Interviewer: The target is a response regulator receiver domain-containing protein from Flavobacteriaceae, possibly just one domain of it: MKKLQQYIVVDDDRTNNLICEYVIKDWDPQARVQLFLEPELALKNIEENHKDFGFPVLLFLDVNMPSMSGWEFLDIFKTFDDDIKKSFVIYILTSSTEDFSREAEEYPFVSGFLSKPLKKKYLENIELEMEAISE

The starting binder is this nanobody: QVQLVETGGGLVQPGGSLRLSCTASGFTISISSMHWVRQAPGKGLEWLSGIDGLEPFTFYADSVKGRFTISRDNAKNTLYLQMNSLQPDDTAVYFCAKSLLGGFMGGLAYWGQGTQVTVSS

The predicted pose of the binder on its target:
């Protein structure tokens, strides 16, 4: 039996967070979705509550956030215990067309870069890739 | 079955150009994160370039930025690396690789056999 997937969205843009929730719930009505406007609260929630999440946890992370960039978020996230980090599949979700080559090298645990808005086709491909790993 | 086959290597003079090809089977490259990696004689693996599957972001190591271009032809299920201004220190075996879950360097799960590029006068 497939475990219910857990989704976390971290973005200071309330509209994007609501779009993500809508797309995810339309894709999987049973999904557990947590939305964070404040990256600091997301980090605290992850560190304190990760054992209550399912495995794996899909994290959609914005880059350009005023209090803490997505990169600063990842700098803190990478200091967490390995059992926390291993539970997460991380995608950068961005409207930026910036060259992220250095970040791709610096953060090799990031699974990919996606353009806003979140699309159902992204979720379809992620599921296919997860199935390939399980086999 | 996932397979990757690199072609297009060879001997080229300094300043020259080559285009490497990587033909994929068993999966669709248009939705996959694909990468080029090289190994120079006596050296470790060096990641060169990547292209994201779903939204085609392209990524380059500083050592090749401006000289190498990654691209793909989805109709032919083929990945390319255009290499310009080649120098002797570009001499290496060049590998095509596929990540799982769209990951970069740390998640490269499927590799081709490699193609030799030699830059020498």

With residues numbered sequentially along each chain, how does it sit?

Designer: Its CDR2 loop lies against the target strand from Phe113 to Ser115 and reaches the helices on either side. CDR3 meets the target around Ala104 and from Glu129 to Ile133, while the framework adds contacts with target Asp99, Ser101 and Glu105. All structures and outcomes here are computed predictions, unverified by measurement.

Interviewer: Does changing the binder's Phe59 to Leu improve complementarity with the target?

Designer: No, predicted binding worsens. This CDR2 ring rests among target Phe100, Ser101, Ala104 and Phe113. The smaller leucine may fill that space poorly, but the variant cannot be placed reliably on the target, so its contacts are unknown. The starting design stays.

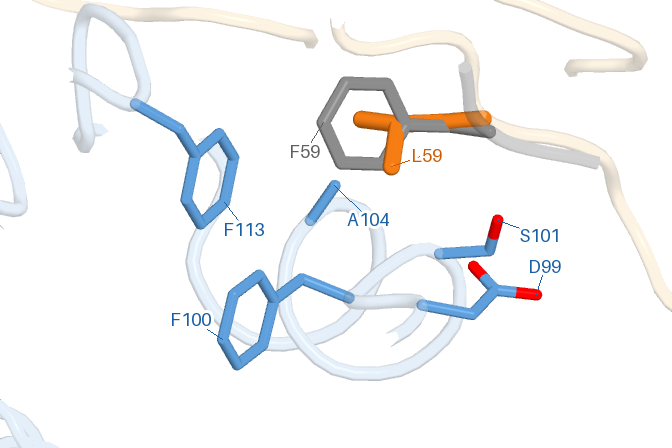
Binder Phe59 to Leu, with the old side chain gray, the new one orange, and target residues including Phe100, Ala104 and Phe113 blue. Only one of the repeated predictions is pictured each time, with dashes for its possible hydrogen bonds; the text follows the consensus of the predictions, so the two can differ.

Interviewer: Would Asp52 to Gln, also in CDR2, compromise the binder's hold?

Designer: Unlikely; the hold is predicted to tighten greatly. Aspartate already makes a hydrogen bond to the backbone of target Phe113. Glutamine keeps it and also lies against target Gly112 and Phe113, so a longer, neutral side chain seems to suit this strand. Binder Phe57 loses target Leu114 and binder Met105 loses target Glu105, but this becomes the best design so far.

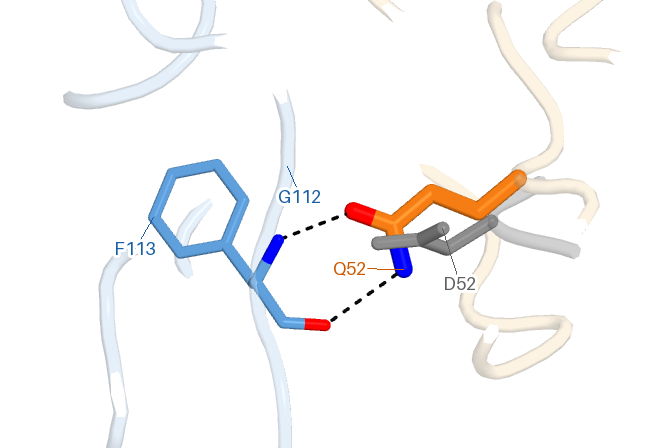
Binder Asp52 to Gln, beside target Gly112 and Phe113.

Interviewer: Briefly: Leu101 to Met in CDR3, and binding?

Designer: Essentially no predicted effect. Methionine keeps the contacts with target Val89, Met130 and Ile133 and the backbone hydrogen bond to target Ser111. It loses target Glu129, and binder Phe104 leaves target Phe113. This largely hydrophobic patch apparently accepts either side chain, and leucine stays.

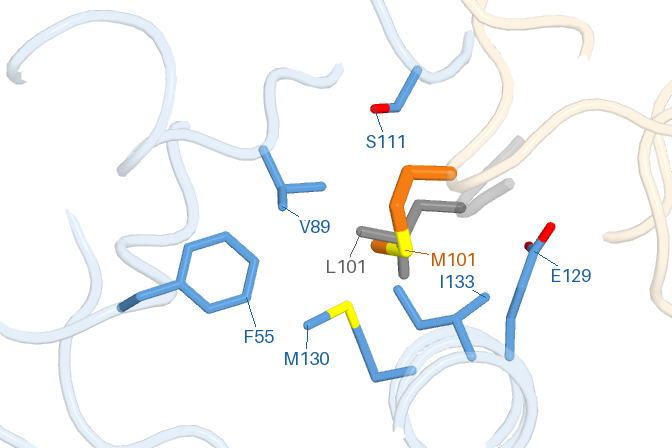
Binder Leu101 to Met, with target Val89, Ser111, Glu129, Met130 and Ile133.

Interviewer: Does binder Phe59 to Gln make the surfaces fit better?

Designer: No, modelled binding is far worse than in the best design so far. Glutamine still reaches target Ser101 and Ala104, but loses Phe100 and Phe113. A polar amide is probably a poor substitute for a ring beside these aromatic residues.

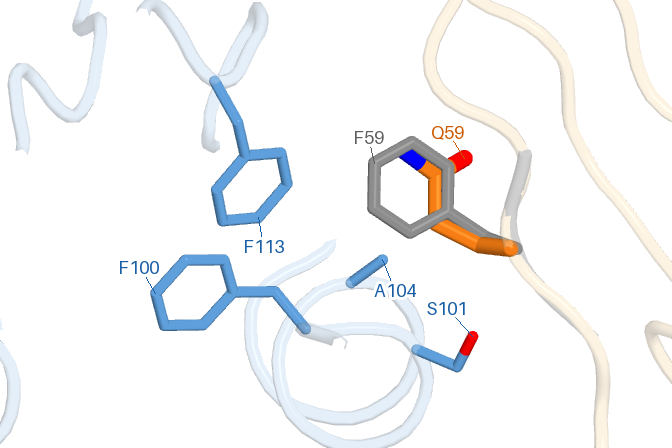
Binder Phe59 to Gln, with target Phe100, Ser101, Ala104 and Phe113.

Interviewer: Would Gly103 to Tyr in CDR3 loosen the hold?

Designer: Yes, it is expected to weaken. Glycine only grazes target Pro108, Val110 and Ser111, whereas tyrosine leans on target Phe109. The loop gains other contacts, including backbone hydrogen bonds from its Gly102 and Phe104. However, binder Leu100 loses target Ile133, binder Leu101 loses its bond to target Ser111, and binder Phe104 loses target Phe113. The added bulk may rearrange the loop at a net cost, and glycine stays.

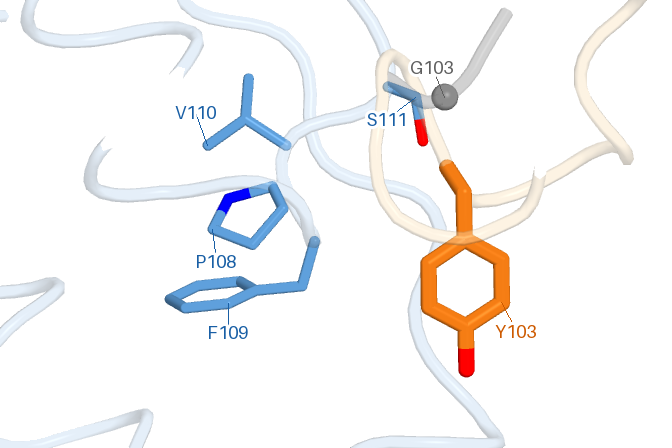
Binder Gly103 to Tyr, near target Pro108, Phe109, Val110 and Ser111.

Interviewer: In short, what does binder Gln52 to Ile do to binding?

Designer: Impairs it, in the prediction. Isoleucine's side chain cannot hydrogen-bond to the backbone of target Phe113, and it hardly reaches that residue or Gly112. Binder Glu55 trades packing against target Tyr122 for Ser115, and binder Phe57 gains target Thr94 and Leu114, but these shifts apparently do not compensate.

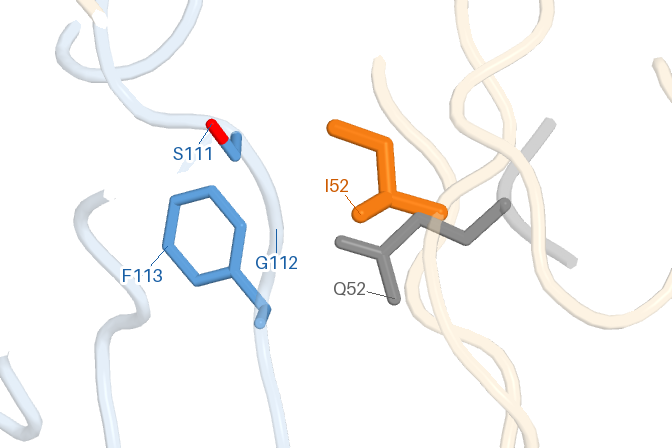
Binder Gln52 to Ile, beside target Ser111, Gly112 and Phe113.

Interviewer: Does Gly106 to Val in CDR3 improve complementarity?

Designer: No, computed binding is about the same. Valine settles against target Pro108, which glycine only brushes. There seems to be room for a side chain, but an added contact need not bring a gain, and the replacement is not carried forward.

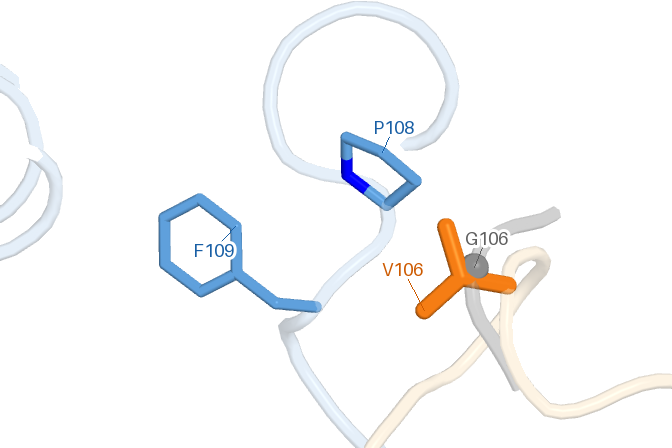
Binder Gly106 to Val, near target Pro108 and Phe109.

Interviewer: With Gln52 now in the binder, would Phe59 to Leu compromise its hold?

Designer: Yes, the predicted hold is much weaker. This time the contacts are informative: leucine keeps target Phe100, Ser101 and Ala104 but misses Phe113, and binder Leu101 loses target Val89. Hydrophobic character alone seems insufficient without the ring's reach and flat shape.

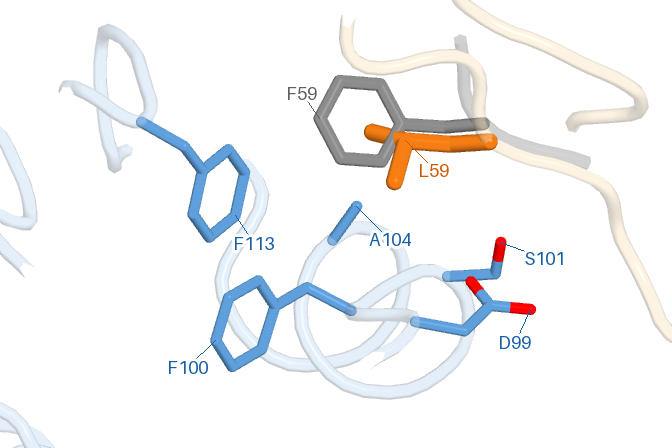
Binder Phe59 to Leu, with target Asp99, Phe100, Ser101, Ala104 and Phe113.

Interviewer: Briefly: Phe57 to Leu in CDR2, and binding?

Designer: No appreciable change is predicted. Either side chain rests against target Phe113. Unlike at binder position 59, leucine preserves the contact, which may explain the tolerance. The best design so far keeps Phe57.

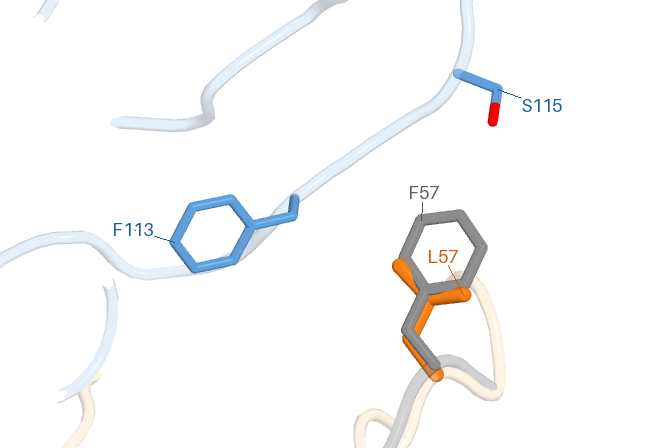
Binder Phe57 to Leu, beside target Phe113 and Ser115.

Interviewer: Does Met105 to Leu in CDR3 give a closer match to the target?

Designer: Yes, predicted binding improves, making this variant the best design so far. Methionine only skims target Pro108. Leucine nestles against target Ala104, Glu105 and Pro108, and its backbone hydrogen-bonds to that of Pro108. Further bonds between backbones join binder Phe104 to target Val110 and binder Gly106 to target Pro108, although Phe104 loses target Phe113. The branched, less flexible side chain may seat the loop where the main chains can pair.

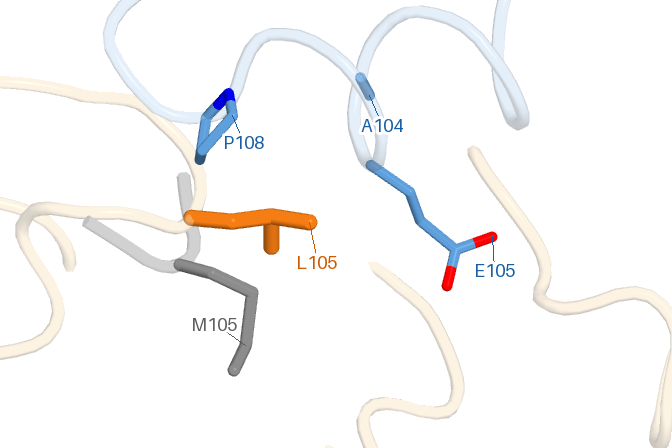
Binder Met105 to Leu, with target Ala104, Glu105 and Pro108.

Interviewer: Would binder Phe59 to Thr weaken the grip on the target?

Designer: Yes, severely, according to the prediction. Threonine retains target Ser101 and Ala104 but is probably too short and polar for Phe100 and Phe113, both of which it loses. Elsewhere, binder Leu54 loses target Tyr122, binder Glu55 loses target Leu114, and binder Gly106 loses its bond to target Pro108.

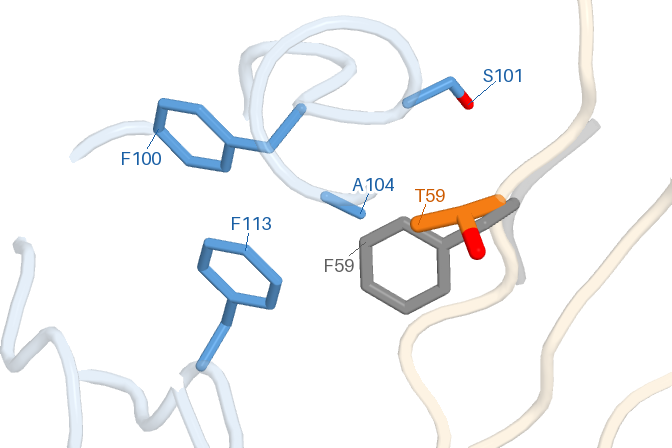
Binder Phe59 to Thr, with target Phe100, Ser101, Ala104 and Phe113.

Interviewer: Binder Gln52 to Val, and binding?

Designer: A large predicted loss. Like isoleucine, valine gives up the hydrogen bond to target Phe113 and scarcely meets the strand. Binder Leu54 also leaves target Tyr91, Leu114 and Asn125, while CDR2 picks up target Thr94, Ser115 and Lys121. Glutamine may therefore help position its neighbors as well as making its own bond.

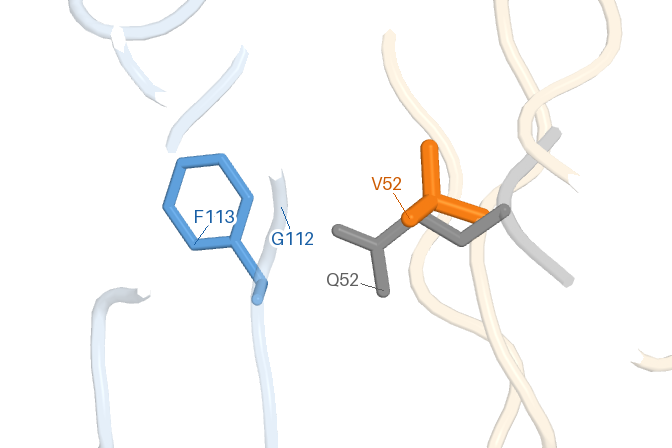
Binder Gln52 to Val, beside target Gly112 and Phe113.

Interviewer: Does binder Leu105 to Asn improve the fit at the interface?

Designer: No, modelled binding worsens. Asparagine loses target Ala104 and makes only glancing contact with Glu105 and Pro108. The backbone bonds from binder positions 105 and 106 to target Pro108 disappear, as does that from binder Phe104 to target Val110. This supports the idea that leucine's hydrophobic shape steadies the loop, and leucine stays.

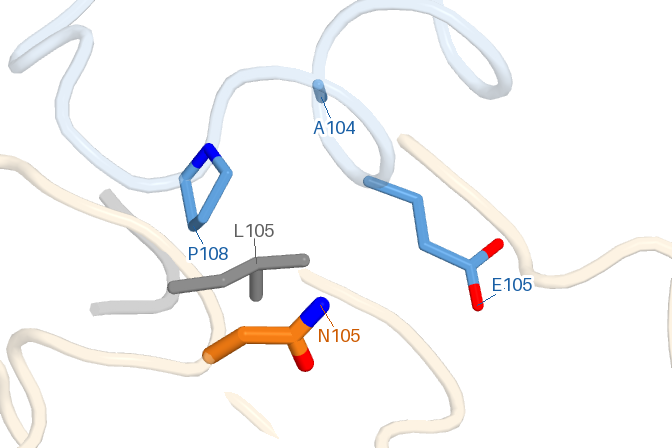
Binder Leu105 to Asn, with target Ala104, Glu105 and Pro108.

Interviewer: Would Leu108 to Ile in CDR3 compromise the hold?

Designer: Unlikely; it is predicted to tighten, and this becomes the best design so far. Neither side chain touches the target consistently, so the contacts do not explain the gain. An effect on the loop's own shape is possible, but that is conjecture.

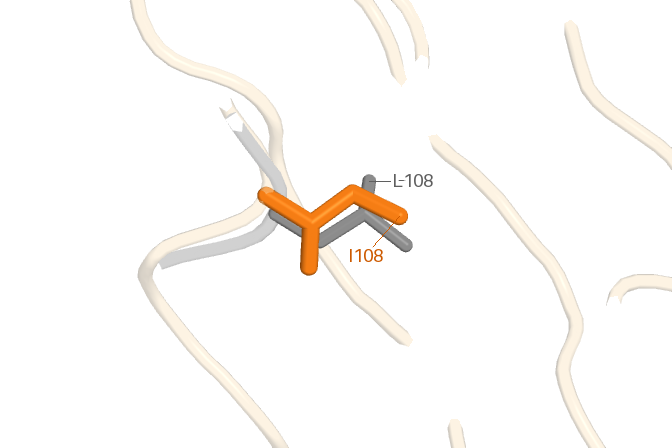
Binder Leu108 to Ile, with no target residue near enough to be drawn.

Interviewer: Briefly: Phe104 to Tyr in CDR3, and binding?

Designer: It is predicted to suffer badly. Tyrosine still contacts target Ala104, but the backbone hydrogen bonds that phenylalanine makes with target Pro108 and Val110 are gone. Accommodating the extra hydroxyl may pull the main chain out of position, and the replacement is not kept.

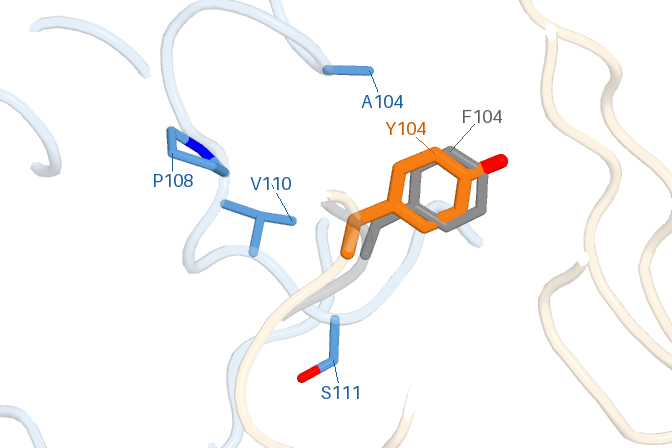
Binder Phe104 to Tyr, with target Ala104, Pro108, Val110 and Ser111.

Interviewer: Which design comes out best overall?

Designer: The one combining Asp52 to Gln, Met105 to Leu and Leu108 to Ile. It is predicted to bind far better than the start, and its interface is modelled with confidence.

Its sequence is: QVQLVETGGGLVQPGGSLRLSCTASGFTISISSMHWVRQAPGKGLEWLSGIQGLEPFTFYADSVKGRFTISRDNAKNTLYLQMNSLQPDDTAVYFCAKSLLGGFLGGIAYWGQGTQVTVSS

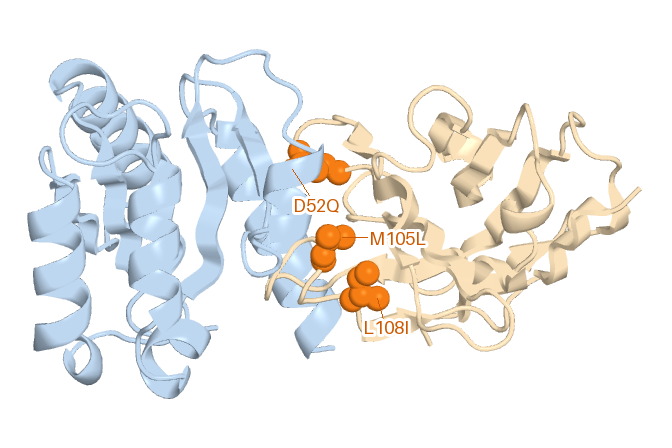
The whole final complex, with the target pale blue, the binder pale orange, and binder Gln52, Leu105 and Ile108 as orange spheres.

Interviewer: What does this target want from a binder?

Designer: In CDR2, the predictions favor phenylalanine at 59, spanning target Phe100 and Phe113, and glutamine at 52, long and polar enough to lie along the strand and bond to its backbone. In CDR3, they favor phenylalanine at 104 and leucine at 105, with the loop's backbone paired to target Pro108 and Val110, plus isoleucine at binder position 108 for reasons that remain unclear.

Other hydrophobic contacts look more forgiving: binder position 57 accepts phenylalanine or leucine, and 101 accepts leucine or methionine. Position 106 tolerates valine without benefit. Binder Leu54 and Glu55 also support the modelled interface, as do salt bridges from binder Asp62, Lys65 and Lys98 to target Arg102, Asp99 and Glu129 respectively, though no variant tests them.

The predictions disfavor smaller or polar side chains at binder position 59, branched hydrophobic ones at 52, tyrosine at 103 or 104, and asparagine at 105. Overall, they favor side chains that fit closely while preserving hydrogen bonds to the target's backbone.